How edits to a nanobody change its predicted fit to a 4,5-dioxygenase

The surface covered by this binder is a helical face rich in arginine, with an exposed phenylalanine and isoleucine at one end and a loop carrying tryptophan, lysine and asparagine at the other. It belongs to a 4,5-dioxygenase from Pseudomonadota, of which the sequence below may be one domain. The binder is a nanobody, a single antibody domain that meets its target mainly through three loops, CDR1 to CDR3. Every structure and every binding effect described here was computed; nothing was measured in the laboratory. Each variant is compared with the parent sequence, the best design so far, and replaces it only if predicted to be better.

Target sequence: MTSYKINEVINYHAHIYFDDFITRRLARELRSNLNNNFNIKLGGWKNNPVGPHTKPMYMVVFGSKLFPNLVPWLMLNRNGLSILIHPQTNDEMLDHTEHCIWMGKALYLDTEKLN

Starting nanobody sequence: DVQLVESGGGLVQAGGSLRLSCAASGFTVSNANMYWGRQAPGKGREWVSGILKGKSSGAYASSVKGRFTISRDNAKNTLYLQMNNLKPEDTALYYCVKEKDDDDDDSTDADGFDYWGQGTQVTVSS

The predicted pose of the binder on its target:
């Protein structure tokens, strides 16, 4: 049996998705609240699909020390938005498939873009 | 460069109607995400109705849905808010708002850089 080691995780990513006016407003509010409450690193705001992501989104990068506080906070405060959470390792395919968590509605990912 | 000038506010009795106008310059209204916000006395700012670039229909806060209609006139570069069946709780200073450009970028700024007009007062008497 393959046993993956936690020390191979560089960081974690959360991707917050939106598409219409209402979810866009919710995503902007969540982005501000995340930055005000946590020592995270924000990625750019992507209005067009990039990489494997098939909807507009932005990325949040956070370390393992923050995981036990940030992830439950997102469970309570995502306001219905879909969120993909995954580790960042050397294997992007596994990071986005076998090793990820979805909060809310899981979305289609274009894994061909991960090759 | 970006200017937003609201007009059309005033005093109106409950049940009445008003149409707000937002004359825009420095950008094309059809190529921007725009919304109407408002601020009632003693309250924070809230969005009321918005329209994304390239869309012909708007979104509405639950408190105004079915009563308000957002629209654009591209020839006049103007955003409108038709307000029907006005209620005293609609009393507020109404703002035309342009979201910052929403092309893909590498900005890591958490705060929105919305452009706000000076506002037009709507007062609904009972």
């Amino acid at each position: 049996m393959t046993s993956y080691k936690i020390n191979e995780v560089i960081n974690y990513h959360a991707h917050i998705y939106f598409d219409d006016f209402i979810t866009r407003r919710l995503a902007r509010e969540l982005r501000s609240n995340l930055n005000n409450n946590f020592n995270i690193k924000l990625g750019g705001w992507k209005n067009n699909p990039v990489g494997p992501h098939t909807k507009p989104m932005y990325m949040v990068v956070f370390g393992s020390k923050l995981f036990p506080n940030l992830v439950p906070w997102l469970m309570l405060n995502r306001n219905g938005l879909s969120i993909l959470i995954h580790p960042q390792t050397n294997d992007e395919m596994l990071d986005h498939t076998e090793h990820c968590i979805w909060m809310g509605k899981a979305l289609y990912l274009d894994t061909e873009k991960l090759n | 460069d970006v200017q937003l000038v609201e007009s059309g506010g005033g005093l109106v009795q409950a049940g009445g109607s008003l149409r707000l106008s937002c004359a825009a310059s420095g950008f094309t209204v059809s190529n921007a995400n725009m919304y109407w916000g408002r601020q009632a006395p003693g309250k924070g700012r809230e969005w009321v109705s918005g329209i994304l670039k390239g869309k012909s229909s708007g979104a509405y806060a639950s408190s105004v849905k079915g009563r308000f209609t957002i629209s654009r006139d591209n020839a006049k570069n103007t955003l409108y808010l038709q307000m029907n069946n006005l209620k005293p709780e609609d009393t507020a200073l109404y703002y035309c708002v342009k979201e910052k450009d929403d092309d893909d970028d590498d900005s890591t700024d958490a705060d929105g850089f919305d452009y706000w007009g000076q506002g037009t007062q709507v007062t609904v008497s009972s």

Residues are numbered sequentially along each chain, not by an antibody scheme. In the starting model, the binder's Y35 (CDR1), W47 (framework), and L52 and A59 (CDR2) gathered around the target's F21. The binder's CDR3 did the rest: E99 and D114 formed salt bridges with target arginines R24, R25 and R28, while a run of aspartates met the target loop at K46, N47 and N48.

The first variant carried N33E/G50L/S107E. It was predicted to be strongly deleterious, so the parent sequence stayed as it was. N33 in CDR1 had made only slight contact with the target's R24, and G50 in CDR2 only slight contact with F21, while the backbone of S107 in CDR3 hydrogen-bonded to R31. The variant gave no dependable model of the complex, so its new contacts cannot be read. Leucine is much larger than glycine and may have crowded the area near F21, but the three edits were not separated.

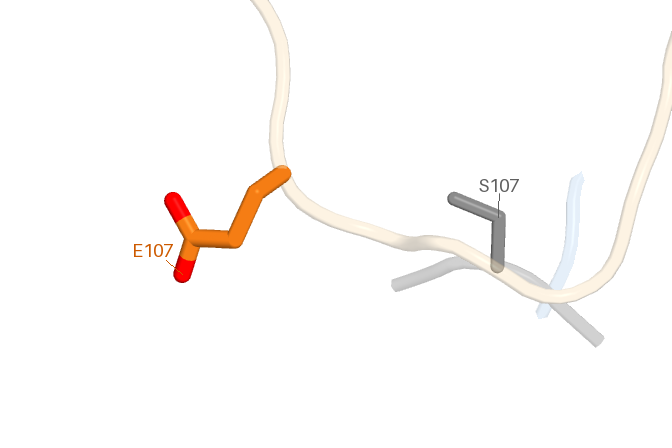
S107E, with the variant laid onto the parent pose (old side chain gray, new one orange, target residues blue in these close-ups); no target residue is close enough to be drawn. Each close-up shows one of several predicted models, with close polar atoms joined by dashes; the discussion ignores those that don't recur across predictions.

The next variant, D105I/S107I, changed two CDR3 positions. It was predicted to be beneficial, and both edits entered the parent sequence. The backbone of D105 had hydrogen-bonded to the target's K46; at I105 the backbone paired with that of W45 instead. The backbone bond from position 107 to R31 survived. Nearby, D104 lost its side-chain bonds to the backbone of N47 and N48, while D103 gained one to N47. Isoleucine is nonpolar, which probably suits the neighborhood of W45 better than aspartate does, though the pair was tested only together.

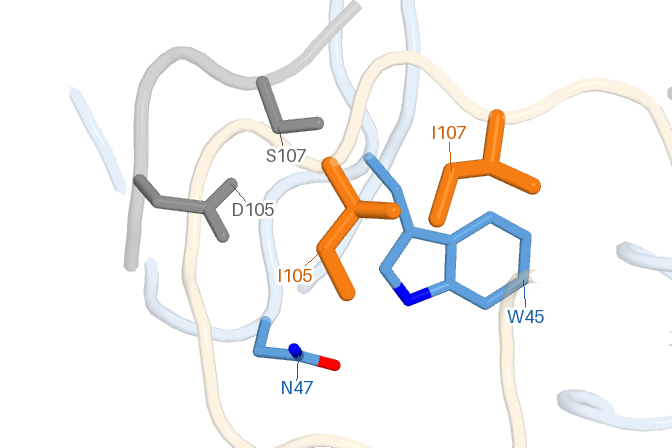
D105I and S107I, with the old binder laid onto the new pose, near target residues W45 and N47.

D104Q was then tried alone. This edit was predicted to be beneficial, and Q104 was carried forward. The contacts do not readily explain why. D104 had formed a salt bridge with the target's K46 and a backbone pairing with W45, and Q104 held no steady contact at all. Around it, the binder's E99 gained a hydrogen bond to N47 but lost its salt bridge with R25, and the side chain of D102 picked up a bond to the backbone of N47.

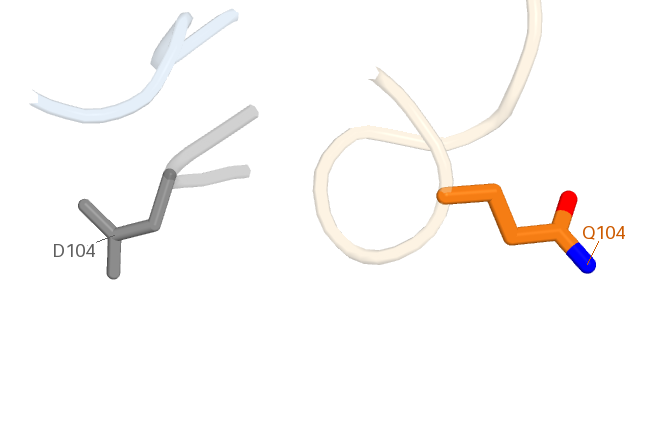
D104Q, with the old binder laid onto the new pose; no target residue is close enough to be drawn.

Y35E/A59W/I107W altered all three CDRs at once. The variant was expected to hurt binding badly, and the parent sequence was kept. Both Y35 and A59 had rested against the target's F21, and I107 had nestled among R31, L42, G43, G44, W45 and Y58 while its backbone bonded to R31. No trustworthy placement emerged for the variant. Glutamate lacks the aromatic ring that Y35 offered F21, a plausible part of the problem, but the blame cannot be divided.

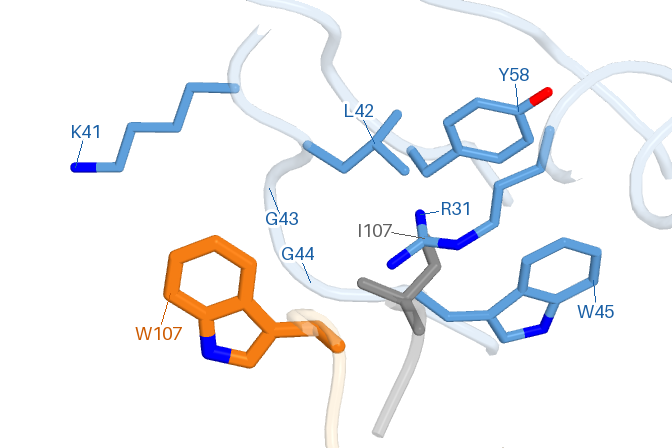
I107W near target residues R31, K41, L42, G43, G44, W45 and Y58.

F113Y, a single edit in CDR3, adds one hydroxyl group to an aromatic ring. It was predicted to be deleterious, though not drastically, and was not kept. F113 had lain against the target's R28, R31 and W45. Y113 stayed against R28 and W45 and gained a hydrogen bond to R31. Elsewhere, however, L52 lost its contact with F21, and I107 lost its backbone bond to R31. The new bond may not have repaid those losses.

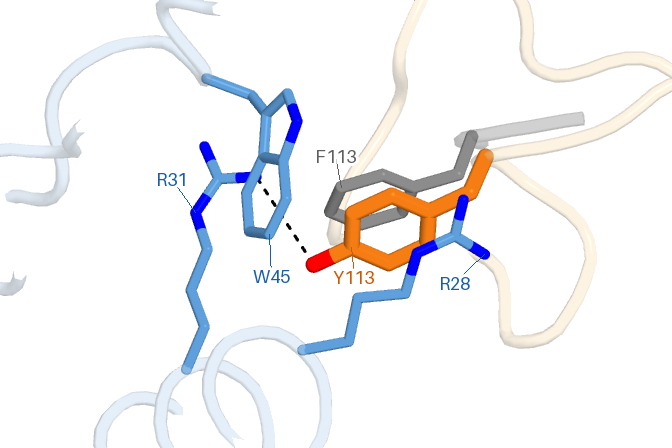
F113Y near target residues R28, R31 and W45.

G50F/I105L/T108D came next. This variant was predicted to be strongly deleterious, and the parent sequence stood. G50 made slight contact with the target's F21, I105 sat against W45, and T108 lightly touched R31, N35 and L42. None of the replacements could be placed with confidence. Phenylalanine is far bulkier than glycine and may not have fitted at position 50, but the trial does not show which edit did the damage.

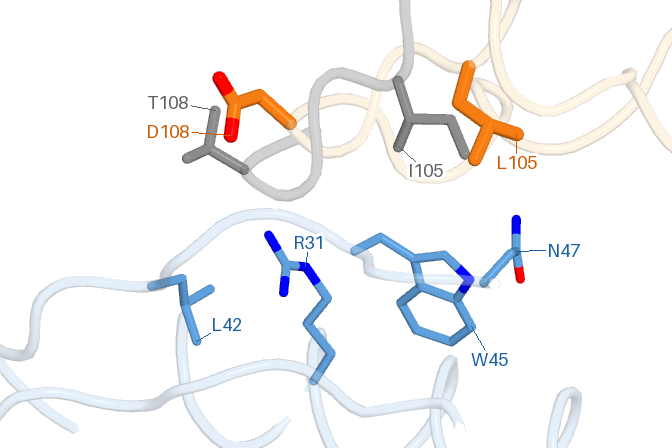
I105L and T108D near target residues R31, L42, W45 and N47.

L52K/I107S/A110L was another triple. A large loss was predicted, and nothing was carried forward. L52 had been in contact with the target's D20, F21 and R24, I107 with the cluster around L42 and W45, and A110 only marginally with R31 and S32. Again the modelled complex was too uncertain to yield new contacts. Serine is smaller and more polar than isoleucine, so I107S probably gave up nonpolar contact, but the other two edits may have contributed.

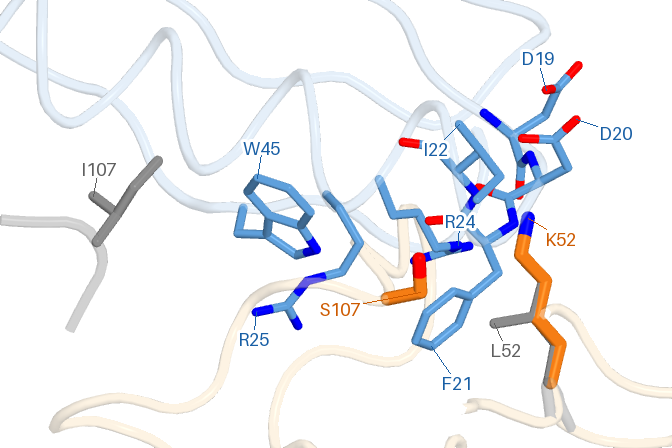
L52K and I107S, with the variant laid onto the parent pose, near target residues D19, D20, F21, I22, R24, R25 and W45.

N31D, alone in CDR1, was predicted to be neutral, and the parent sequence kept N31. Neither the asparagine nor the aspartate held a steady contact with the target, which is probably why the swap mattered so little.

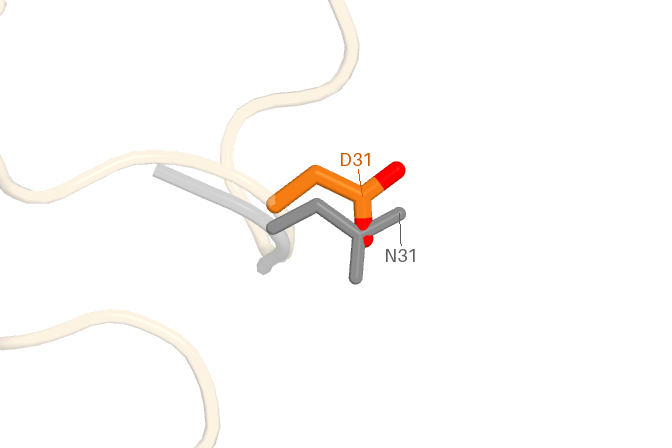
N31D; no target residue is close enough to be drawn.

G50E/F113R/D114G followed. It was predicted to be strongly deleterious and was set aside. F113 had covered the target's R28, R31 and W45, and D114 had formed a salt bridge with R28. The variant's position on the target could not be modelled reliably. A likely reason is charge: F113R brings a positive side chain toward arginines, while D114G removes a negative one. G50E was changed at the same time, so its share is unknown.

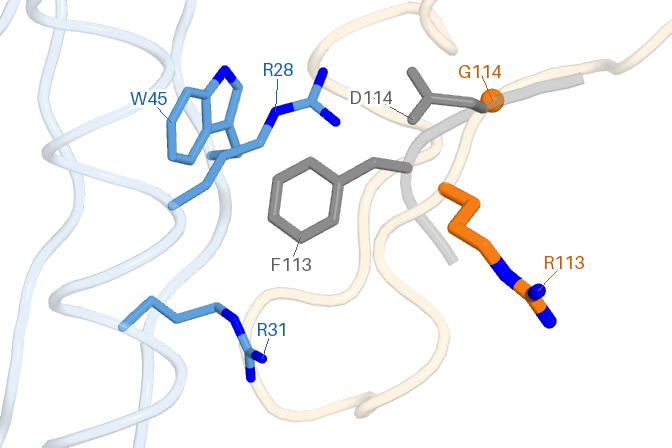
F113R and D114G, with the variant laid onto the parent pose, near target residues R28, R31 and W45.

N31D/Q104D/F113Y combined two edits already seen singly with a return to aspartate at position 104. The variant was predicted to be beneficial, and all three edits joined the parent sequence. D31 still touched nothing steadily. D104 regained its salt bridge with the target's K46 and its backbone pairing with W45, and Y113 again bonded to R31 while resting against R28 and W45. E99 recovered its salt bridge with R25, and the backbones of K100 and D102 bonded to N47. Since F113Y alone had been unfavorable beside Q104, the value of Y113 may depend on what occupies position 104; no variant tested Q104D by itself.

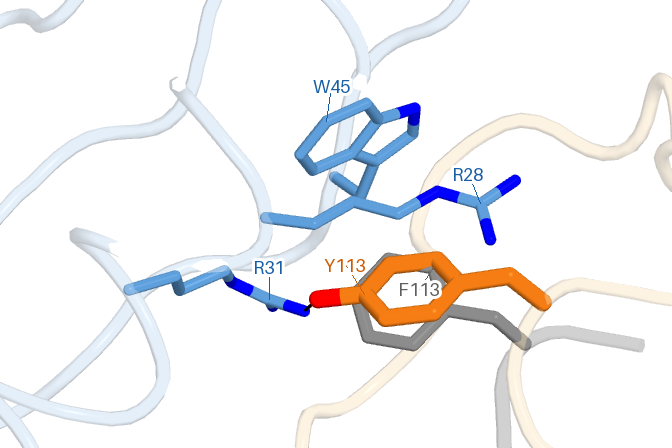
F113Y near target residues R28, R31 and W45.

D102E/D114I changed two CDR3 aspartates. The pair was expected to be severely harmful, and the parent sequence was retained. The backbone of D102 had bonded to the target's N47, and the side chain of D114 to R28 in a salt bridge. No reliable contacts could be assigned afterward. Isoleucine carries no charge to pair with R28, which may account for some of the loss; D102E keeps the charge on a longer side chain, and its effect remains unresolved.

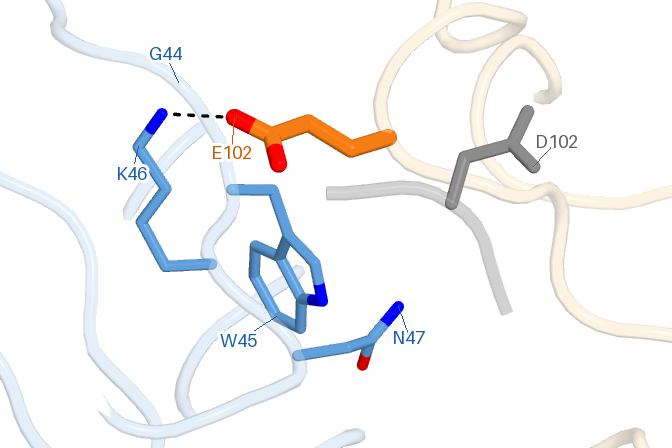
D102E near target residues G44, W45, K46 and N47.

D103S was a single edit in CDR3. It was predicted to be strongly deleterious and was rejected. The side chain of D103 had hydrogen-bonded to the backbone of the target's N47 and N48 and to the side chain of N48. S103 kept no steady contact, and the modelled binder shifted on the target. E99 lost its salt bridge with R25, and although D102 gained a side-chain bond to the backbone of N47, that was apparently not enough. Serine is shorter and uncharged, so it probably could not fill the role of aspartate here.

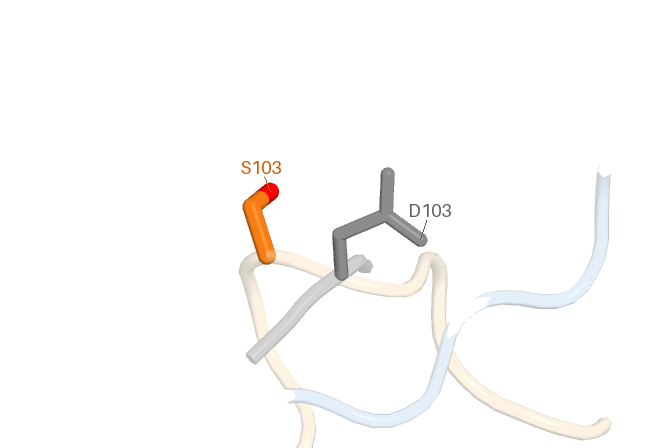
D103S, with the old binder laid onto the new pose; no target residue is close enough to be drawn.

D101S/D103L revisited the same stretch. A large loss was predicted once more, and the parent sequence was unchanged. D101 had only grazed the target's N47 and N48, whereas D103 held the bonds just described. Neither replacement kept a steady contact, and L52 and A59 lost contact with F21 and I22 respectively. The side chain of leucine cannot form hydrogen bonds, a likely cause, although D101S was not tested alone.

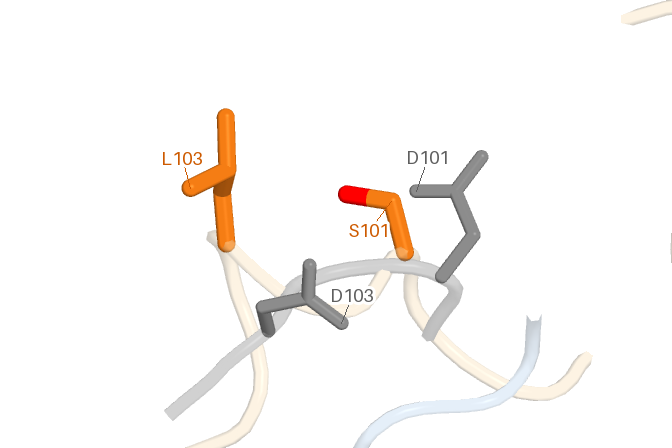
D101S and D103L, with the old binder laid onto the new pose; no target residue is close enough to be drawn.

I105A/Y113R was predicted to be strongly deleterious, and neither edit was kept. I105 had rested against the target's W45, with backbone bonds to W45 and R31; A105 retained only faint contact there. Y113 had touched R28 and W45 and bonded to R31; R113 held nothing steadily. Like charges repel, so arginine was probably a poor neighbor for R28 and R31, but the two edits cannot be weighed separately.

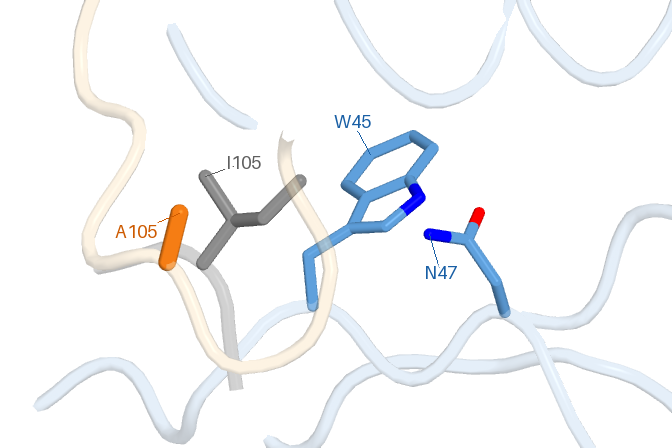
I105A near target residues W45 and N47.

I105Q tested position 105 by itself. It was expected to hurt binding greatly, and I105 stayed. Q105 made only weak contact with the target's R31, G44 and W45, and the backbone bonds of I105 were lost. D106 gained a salt bridge with R31, yet D103 lost bonds to N48. Polar glutamine is probably less at home beside W45 than isoleucine.

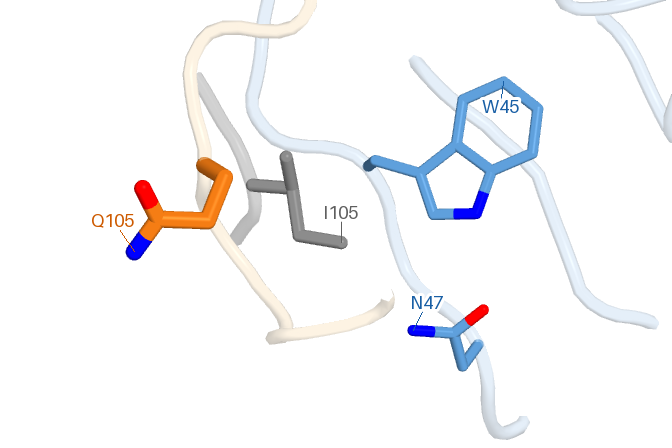
I105Q near target residues W45 and N47.

E99W replaced an acidic side chain with a large aromatic one. It was predicted to be strongly deleterious, and E99 was retained. E99 had formed salt bridges with the target's R24, R25 and R28. W99 touched the same three arginines and F21 as well, but without a charge to offer them, which is the likely reason for the loss. The backbone bonds from K100 and D102 to N47 also disappeared.

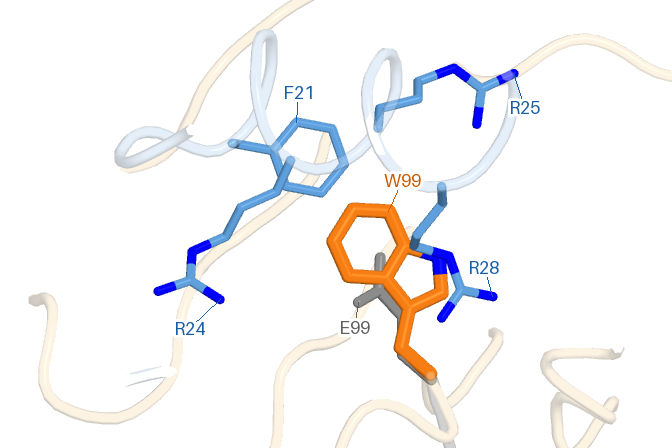
E99W, with the old binder laid onto the new pose, near target residues F21, R24, R25 and R28.

The overall best was therefore the parent sequence formed by N31D/Q104D/F113Y. Relative to the starting nanobody it carries N31D, D105I, S107I and F113Y, with D104 as at the start, and it was predicted to be far better.

Best nanobody sequence: DVQLVESGGGLVQAGGSLRLSCAASGFTVSDANMYWGRQAPGKGREWVSGILKGKSSGAYASSVKGRFTISRDNAKNTLYLQMNNLKPEDTALYYCVKEKDDDDIDITDADGYDYWGQGTQVTVSS

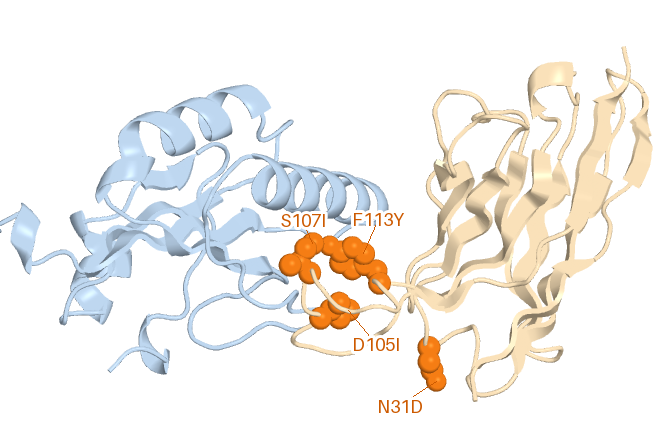
The whole complex, with the target in pale blue, the binder in pale orange, and the side chains that differ from the start as orange spheres.

What do the predictions favor against this target? Above all, negative charge facing its arginines. E99 is the clearest case, since tryptophan failed there alone; D114 probably matters too, though its replacements were tested only in company. At position 103 they favor aspartate, which reaches N47 and N48, and serine alone was a costly substitute. At 105 they favor isoleucine beside W45: glutamine failed alone, and leucine and alanine failed within groups. Isoleucine at 107 arrived in a beneficial pair, and the glutamate, tryptophan and serine variants there all did badly, but always with other edits.

Position 113 suits an aromatic side chain, with the choice between phenylalanine and tyrosine apparently depending on the rest of CDR3; arginine appeared only in poor variants. Position 104 is similarly dependent on context, having accepted both glutamine and aspartate. Around F21, the predictions give no reason to disturb Y35, L52, A59 or the small G50, though no edit there was isolated. Position 31 looks free to vary between asparagine and aspartate. The things to avoid are positive charge near R28 and R31, loss of the acidic groups at 99 and 103, and polar replacements beside W45.